User: The target is a BrnT family toxin from the Terrabacteria group, possibly just one domain of it: MEFEWDPAKDALNIEKHGIAFEDAEDVFADPERLAEDSTKPEFGEERRRAIGRLGPNVVTVVFTDRNGRRRIISARRADKHERARYDERSETPT

The starting binder is a nanobody: DVQLVESGGGLVQPGGSLRLSCAASESISNIKVVAWYRQGPGEQRELVAVIYRGGSTWYADSVKGRFTISRDNAKNMVYLLMSNLRPEDTAVYYCNRGLNGPWGQGTQVTVSS

Computed backbone of the complex, before any changes:
């Protein structure tokens, strides 16, 4: 998977959330990640959310896929609801 | 966890140069992004420069053209070369892998005549 992003948005995300988009790529390597559809069809691009591990943290990444590349739009620590959903799935997946 | 240790700070005259070092406790090839921050007296910590695994960089407007971030994966080092230093560059400088901590002790840079 090839990743891309706007460098100015990445710098803002580092300042605001302490997370670089290049590091956020690790969320997509988490086999227990949650995927959520954030699509707004009127824009012609599918937006999605992934909730997964970045080191010791659970992180939410907003992204879109086009032309075989994944564009990272934002990354932040998962909120309490997202973290709880992630923890529930990874504990008892029957 | 990778530990990052800052060094190379000191007292320098305006217009001078200084190279800061950021030593990693394990192979830096496992670290995609390293950033330098600084915190002046009574100020918030601010982002100064970023280097990515592939060597691309980003700089805050206040330091563009004067500071150069680089990495040496063989030595597990990230550097910040500071040129044409000004009194307003006086701060404690920190390197971090961009996860908001833990922060090291930093290295003091003082630009004074």
């Amino acid at each position: 998977m090839e990743f891309e992003w706007d460098p100015a948005k990445d710098a803002l995300n580092i300042e605001k959330h302490g997370i670089a988009f290049e590091d956020a790529e690790d969320v997509f390597a988490d086999p227990e990640r949650l995927a959520e559809d954030s699509t707004k069809p009127e824009f012609g691009e599918e937006r999605r959310r992934a909730i997964g591990r970045l080191g010791p943290n659970v992180v939410t990444v907003v992204f879109t896929d086009r032309n075989g590349r994944r564009r990272i739009i934002s990354a932040r620590r998962a909120d309490k609801h997202e973290r709880a959903r992630y923890d529930e799935r990874s504990e008892t997946p029957t | 966890d990778v530990q990052l240790v800052e060094s190379g700070g000191g007292l320098v005259q305006p217009g001078g140069s200084l190279r800061l070092s950021c030593a990693a406790s394990e192979s830096i090839s496992n670290i995609k992004v390293v950033a330098w921050y600084r915190q002046g007296p009574g100020e918030q910590r601010e982002l100064v420069a970023v280097i990515y695994r592939g060597g691309s960089t980003w700089y805050a407007d206040s330091v563009k053209g004067r500071f150069t971030i680089s990495r040496d994966n063989a030595k597990n080092m990230v550097y910040l070369l500071m040129s044409n230093l000004r009194p307003e560059d006086t701060a404690v400088y920190y390197c971090n892998r961009g996860l908001n901590g833990p922060w090291g002790q930093g290295t003091q840079v003082t630009v004074s005549s």

How does it sit?

Reply: All structures and binding effects here are computational calls from a model's assessment of the interface, not measurements. Numbering runs sequentially along each chain, not by an antibody scheme.

The binder's CDR1 faces an acidic helix: Lys32 forms salt bridges with the target's Glu25 and Asp26, while Val33 rests on Ala20, Glu22 and Asp23. In CDR2, Tyr52 and Arg53 hydrogen-bond to the target's Asp10 and Glu22 respectively, and Trp58 lies on Ala11. Binder residues Leu47 and Val50 meet the target's Ile14, and Leu99 in CDR3 makes a backbone hydrogen bond with Gly18. This design is our first baseline.

User: What does the swap K32W do?

Reply: Besides its salt bridges, the binder's Lys32 lies against Glu22 and hydrogen-bonds to its backbone. The mutant ranks far lower, with no reliable pose. A bulky, neutral ring probably cannot replace a positive charge among these carboxylates.

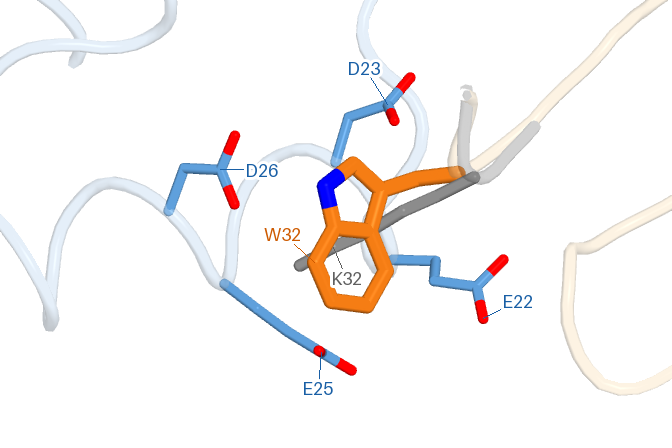
K32W overlaid on the earlier pose near Glu22, Glu25 and Asp26, with the old side chain gray, the new one orange and target residues blue. Each close-up shows one of several predicted models, with close polar atoms joined by dashes; only those that persist from model to model count as bonds in the text.

User: And V50F+Y52S?

Reply: In CDR2, Val50 touches the target's Ile14, while Tyr52 contacts Glu22 and hydrogen-bonds to Asp10. This pair ranks lower, and its placement is uncertain. Phenylalanine might crowd Ile14, but the effects of the swaps cannot be separated.

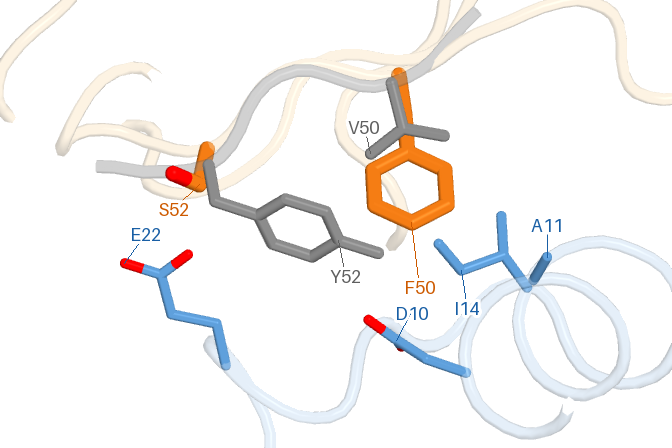
V50F+Y52S beside the target's Asp10, Ala11, Ile14 and Glu22.

User: How about K32D+W58Y?

Reply: Lys32 pairs with the acidic helix, and Trp58 covers the target's Ala11. The ranking falls steeply, and no dependable pose emerges. Aspartate would likely be repelled by Glu25 and Asp26, though the smaller ring at 58 may contribute.

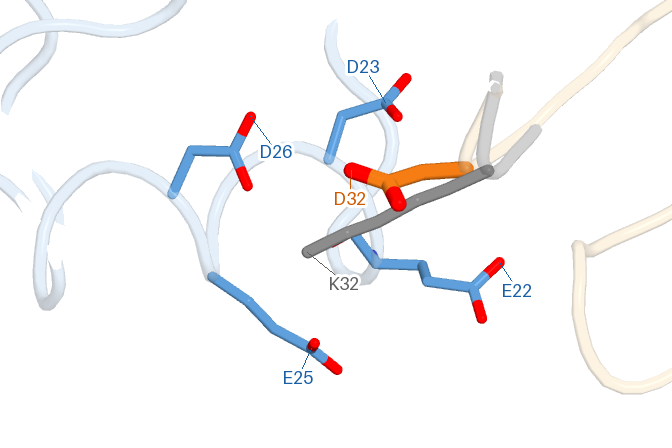
K32D overlaid on the earlier pose, near the target's Glu22, Asp23, Glu25 and Asp26.

User: What happens with R53L?

Reply: The binder's Arg53 bonds to Glu22 through its backbone. Leucine ranks lower, without a trustworthy pose. It could in principle keep that bond, so the trouble may be a greasy side chain beside a carboxylate.

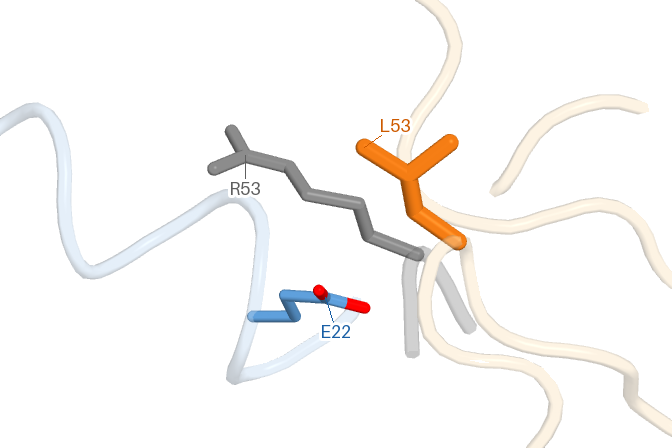
R53L next to the target's Glu22.

User: What about K32N+L99Q?

Reply: Lys32 supplies the salt bridges, and Leu99 has its backbone bond to the target's Gly18. This mutant lands far below the baseline and cannot be placed with confidence. Asparagine is polar but short and uncharged, a plausible cost, although Gln99 could share responsibility.

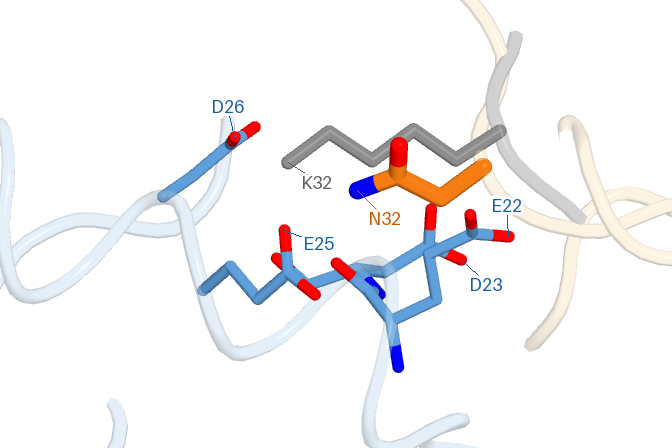
K32N overlaid on the earlier pose, by the target's Glu22, Glu25 and Asp26.

User: How does K32H+R97Y fare?

Reply: Lys32 reaches Glu25 and Asp26, whereas Arg97 in CDR3 only grazes the target's Asp23. It ranks far lower, with the docking unresolved. Histidine is mostly neutral, so the pair removes positive charge from two positions facing an acidic surface, which may explain the drop.

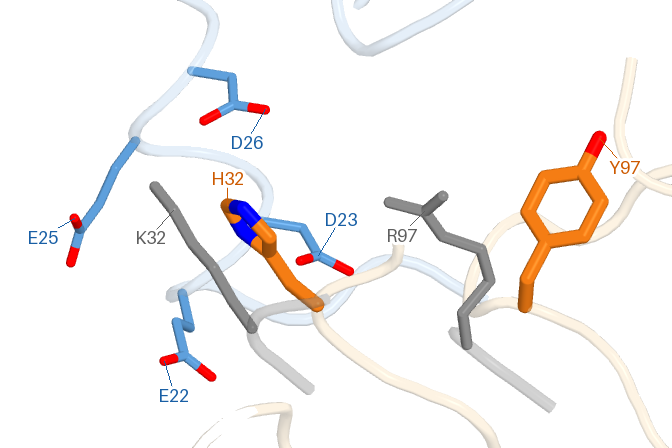
K32H+R97Y with the target's Glu22, Asp23, Glu25 and Asp26.

User: And W58V by itself?

Reply: Trp58 lays its ring against Ala11 on a target helix. Valine sends the ranking far down and leaves no credible pose. The broad ring probably provides coverage that a small branched side chain cannot.

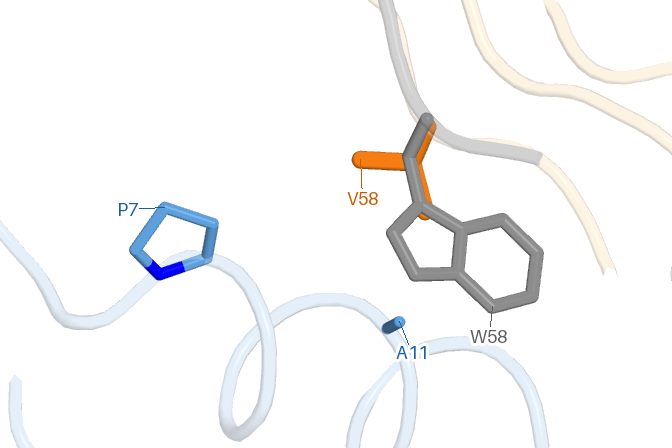
W58V overlaid on the earlier pose, near the target's Pro7 and Ala11.

User: What comes of Y52F+N100F?

Reply: Tyr52 hydrogen-bonds to Asp10 and leans on Asp10 and Glu22, while Asn100 in CDR3 has no consistent target contact. The result ranks far lower, with no settled pose. Phe52 keeps a ring beside acidic residues without the hydroxyl to bond with them, which may hurt, but neither swap is isolated.

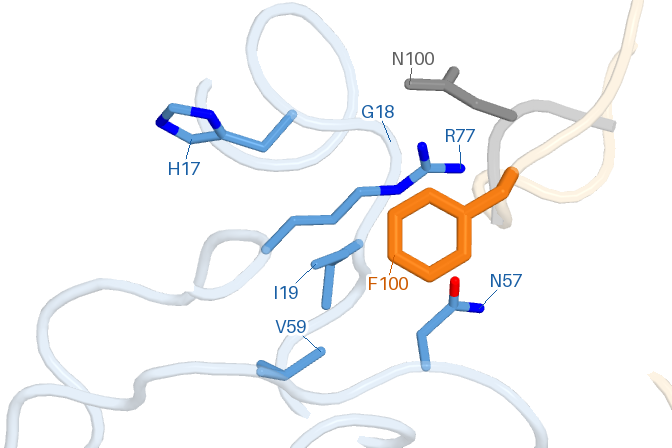
N100F near the target's His17, Gly18, Ile19, Asn57, Val59 and Arg77.

User: What about R53S+G98F?

Reply: Arg53 has its backbone bond to Glu22, and Gly98 in CDR3 just brushes the target's Gly18. This mutant ranks higher and becomes the baseline. Ser53 keeps the backbone bond and adds a side-chain hydrogen bond to Glu22, while Phe98 settles on the target's Leu54, Gly55 and Pro56. Lys32 loses its bond to the Glu22 backbone but retains its salt bridges. Either the added polar bond or the new nonpolar packing could drive the gain.

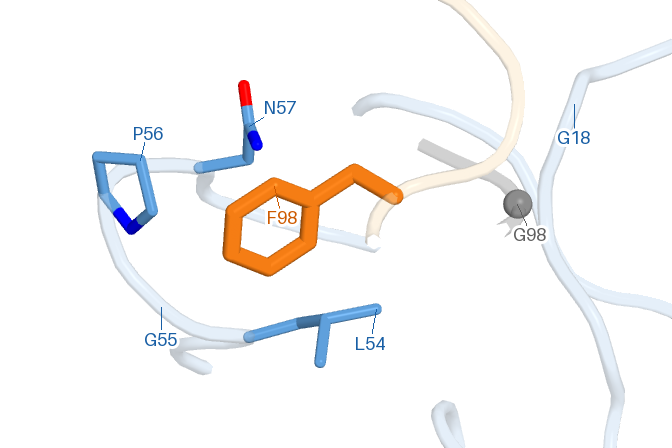
G98F beside the target's Gly18, Leu54, Gly55, Pro56 and Asn57.

User: On that baseline, what does Y52W do?

Reply: Tyr52 still bonds to Asp10 and rests on Glu22. Tryptophan ranks far lower and yields no reliable pose. The larger ring may simply not fit between those target residues.

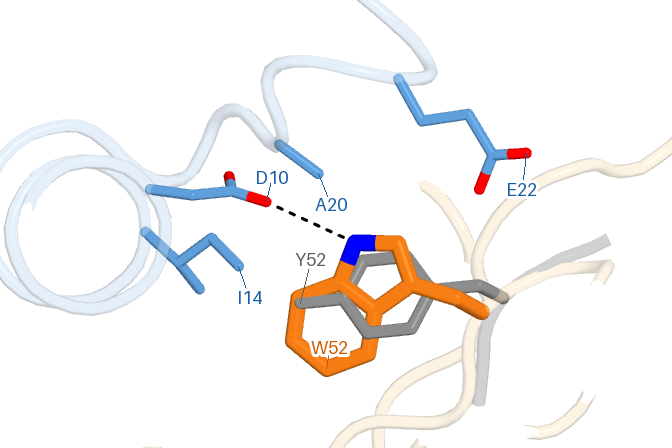
Y52W among the target's Asp10, Ile14, Ala20 and Glu22.

User: And K32L+Y52E?

Reply: Lys32 pairs with Glu25 and Asp26, Tyr52 bonds to Asp10, and both touch Glu22. The mutant falls far beneath the baseline, its position uncertain. Losing a positive charge while adding a negative one likely suits this acidic face poorly.

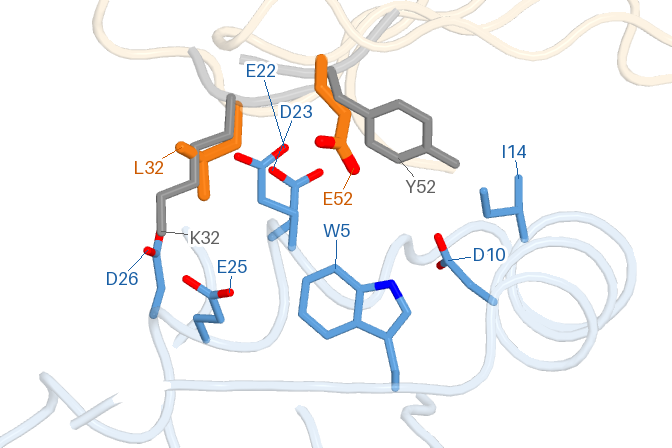
K32L+Y52E overlaid on the earlier pose, near the target's Asp10, Glu22, Glu25 and Asp26.

User: What about N100F alone?

Reply: The binder's Asn100 now skims the target's His17, Gly18 and Arg77. Phenylalanine ranks higher and is carried forward. It packs against Ile19, Asn57 and Arg77, probably turning a glancing contact into useful buried surface. That casts suspicion on Y52F in the earlier pairing, although the baseline has changed since.

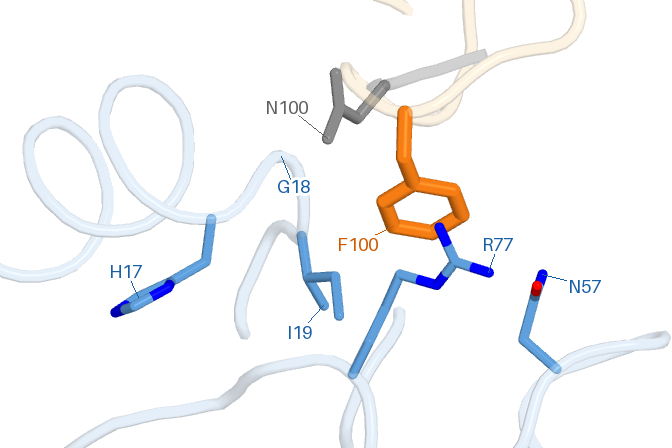
N100F with the target's His17, Gly18, Ile19, Asn57 and Arg77.

User: How does I28L+G101S do?

Reply: Neither Ile28 in CDR1 nor Gly101 in CDR3 touches the target consistently. The pair ranks higher, so both swaps join the baseline. The new residues also lack steady contacts, but the pose shifts. Phe98 leaves Leu54 and gains Ile14, Gly18 and Ala20, while Leu99 stops packing on Gly18 and Phe100 on Ile19. An indirect effect on loop shape is possible, though the contacts do not establish a cause.

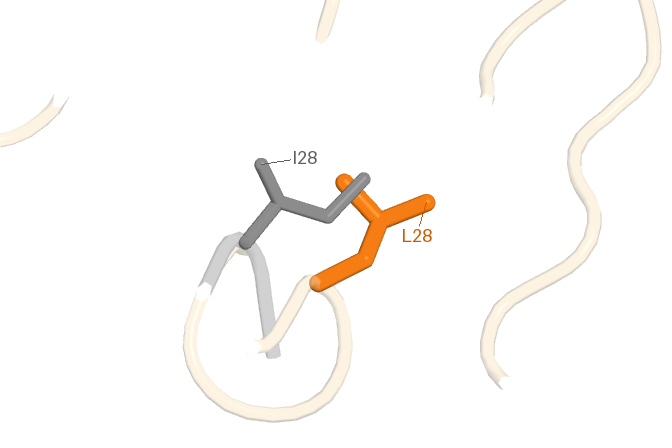
I28L, with no target residue close enough to draw.

User: What happens with K32Y+L99I?

Reply: Lys32 holds its salt bridges and again bonds to the Glu22 backbone, and Leu99 now nestles against the target's Ile19, Leu54 and Asn57. This one ranks far lower, with no convincing pose. The missing charge is a likely cause, though isoleucine's different branching may also matter.

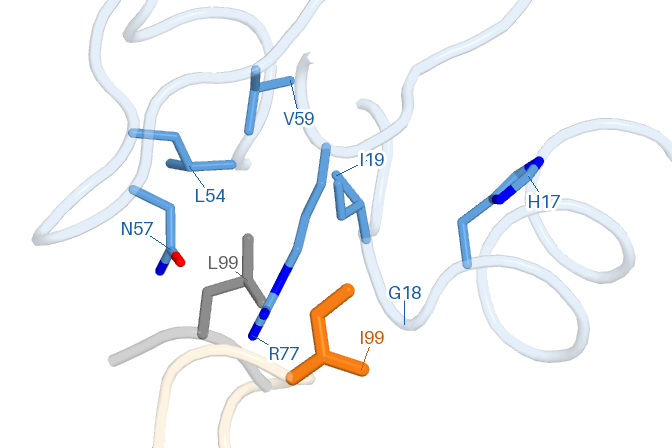
L99I overlaid on the earlier pose, near the target's Ile19, Leu54 and Asn57.

User: And V33F+L99S?

Reply: Val33 sits against the target's Ala20, Glu22 and Asp23, and Leu99 against Ile19, Leu54 and Asn57. The ranking drops sharply, and the binder has no dependable placement. Phenylalanine could overfill the first site, serine could underfill the second, or both.

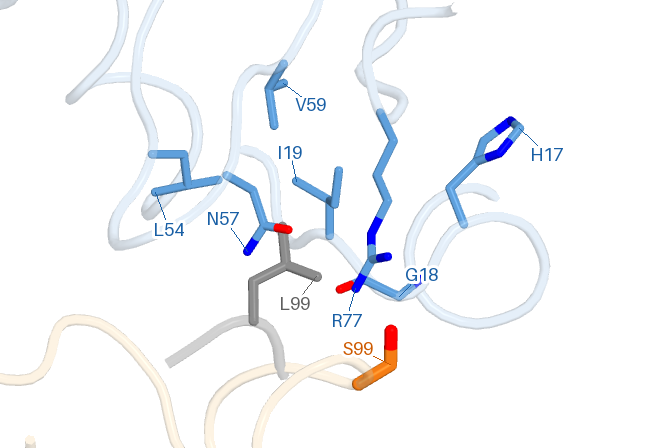
L99S overlaid on the earlier pose, by the target's Ile19, Leu54 and Asn57.

User: What does Y52G+F98M do?

Reply: Tyr52 bonds to Asp10 and contacts Asp10 and Glu22, while Phe98 covers Ile14, Gly18 and Ala20. The mutant ranks higher and takes over as the baseline. Gly52 hardly meets Glu22, and Met98 lies on Gly18 and Ile19. The binder's Trp58 gains packing on Ile14 and Glu15, plus a hydrogen bond to the Ala11 backbone. Meanwhile Leu47 loses Ile14 and Glu15, and Leu99 loses Leu54.

So the bond to Asp10 is dispensable in this setting. Reduced bulk may let Trp58 seat more closely, but neither swap can take the credit alone.

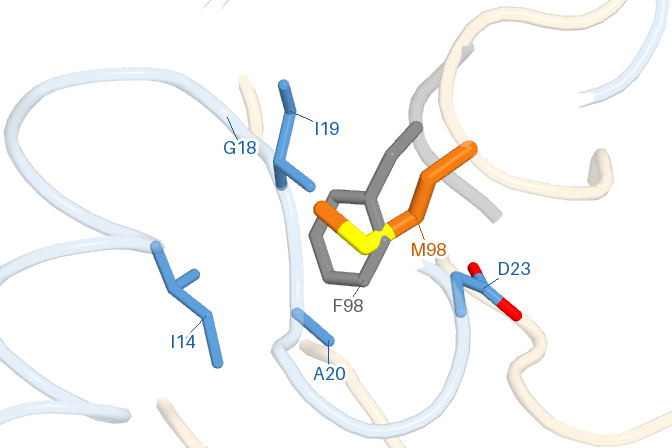
F98M beside the target's Ile14, Gly18, Ile19, Ala20 and Asp23.

User: How about L99Y+F100R?

Reply: Leu99 packs against Ile19 and Asn57, with a backbone bond to Asn57, and Phe100 now rests on the target's Gly55 and Pro56. Together the swaps rank far lower, leaving the pose in doubt. Tyrosine may be too large, and arginine may suit that uncharged loop poorly.

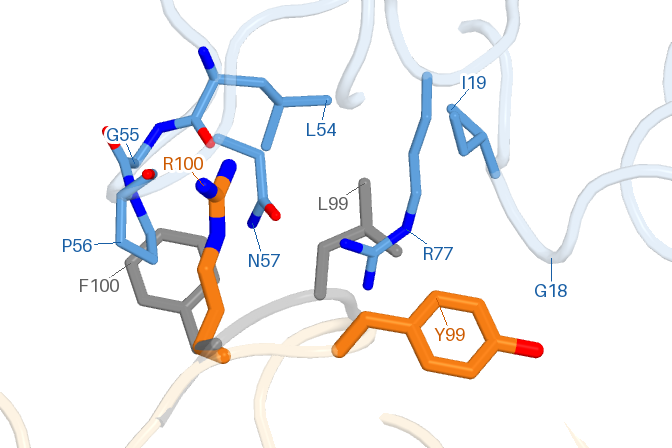
L99Y+F100R overlaid on the earlier pose, near the target's Ile19, Gly55, Pro56 and Asn57.

User: And M98V+L99I?

Reply: Met98 touches Gly18 and Ile19, and Leu99 touches Ile19 and Asn57. The mutant ranks lower, so the baseline stands. Val98 keeps methionine's partners and adds Ile14 and Ala20, but Ile99 moves to Asp23 and Leu54, giving up the Asn57 backbone bond. Trp58 loses its Ala11 bond and Ile14 contact, and Phe100 loses Gly55. New packing of Lys32 on Asp23, Leu47 on Ile14 and Phe100 on Ile19 apparently does not compensate. Adjacent beta-branched residues may force the loop into a less favorable shape.

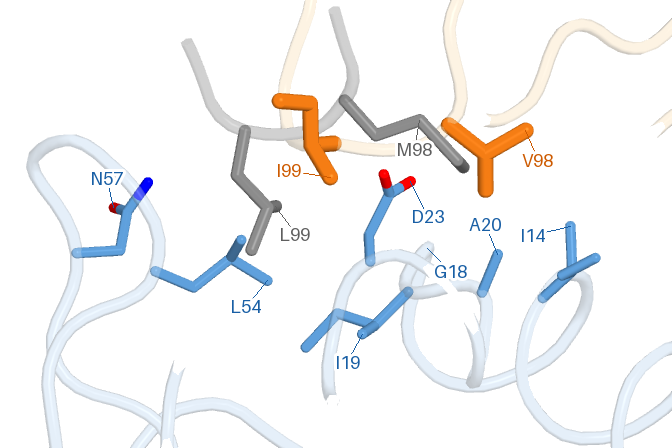
M98V+L99I among the target's Ile14, Gly18, Ile19, Ala20, Asp23, Leu54 and Asn57.

User: Which design is best overall?

Reply: The one carrying I28L+Y52G+R53S+G98M+N100F+G101S, which ranks far higher than the start and has a confidently predicted interface: DVQLVESGGGLVQPGGSLRLSCAASESLSNIKVVAWYRQGPGEQRELVAVIGSGGSTWYADSVKGRFTISRDNAKNMVYLLMSNLRPEDTAVYYCNRMLFSPWGQGTQVTVSS

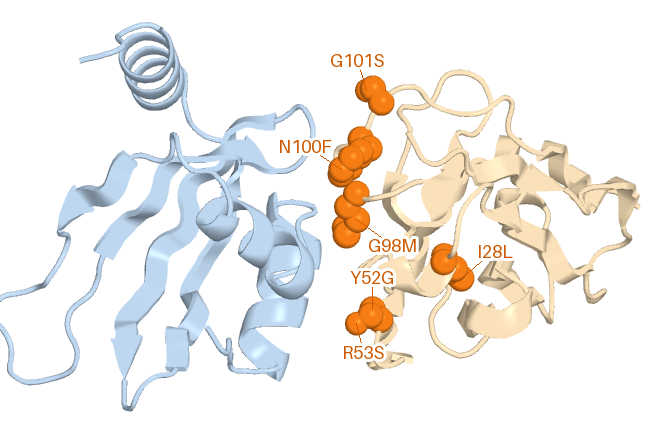
The final complex, with the target pale blue, the binder pale orange and side chains that differ from the start as orange spheres.

User: What does this target want from a binder?

Reply: The predictions favor lysine at binder position 32, facing the target's Glu25 and Asp26. Every mutant replacing it ranks far lower, though only tryptophan is tested alone. They also favor the broad ring of Trp58 over the target's Ala11, Ile14 and Glu15, with compact Val33 near Ala20 and Val50 on Ile14. Small, polar Ser53 suits Glu22, and position 52 can be glycine, at least alongside Met98.

In CDR3, the preferred side chains are nonpolar: Met98 on the target's Gly18 and Ile19, Leu99 on Ile19 and Asn57, and Phe100 on Gly55 and Pro56. Leu28 and Ser101 accompany a gain without a clear interface role.

The predictions argue against removing the charge at 32, shrinking 58 to valine, enlarging 52 or putting leucine at 53. Replacing Leu99 and adding acidic residues opposite the target's carboxylates also look unfavorable, though that evidence comes only from paired swaps. One such like-charge pairing remains, between the binder's framework Asp61 and the target's Glu15, and the effect of removing it is untested.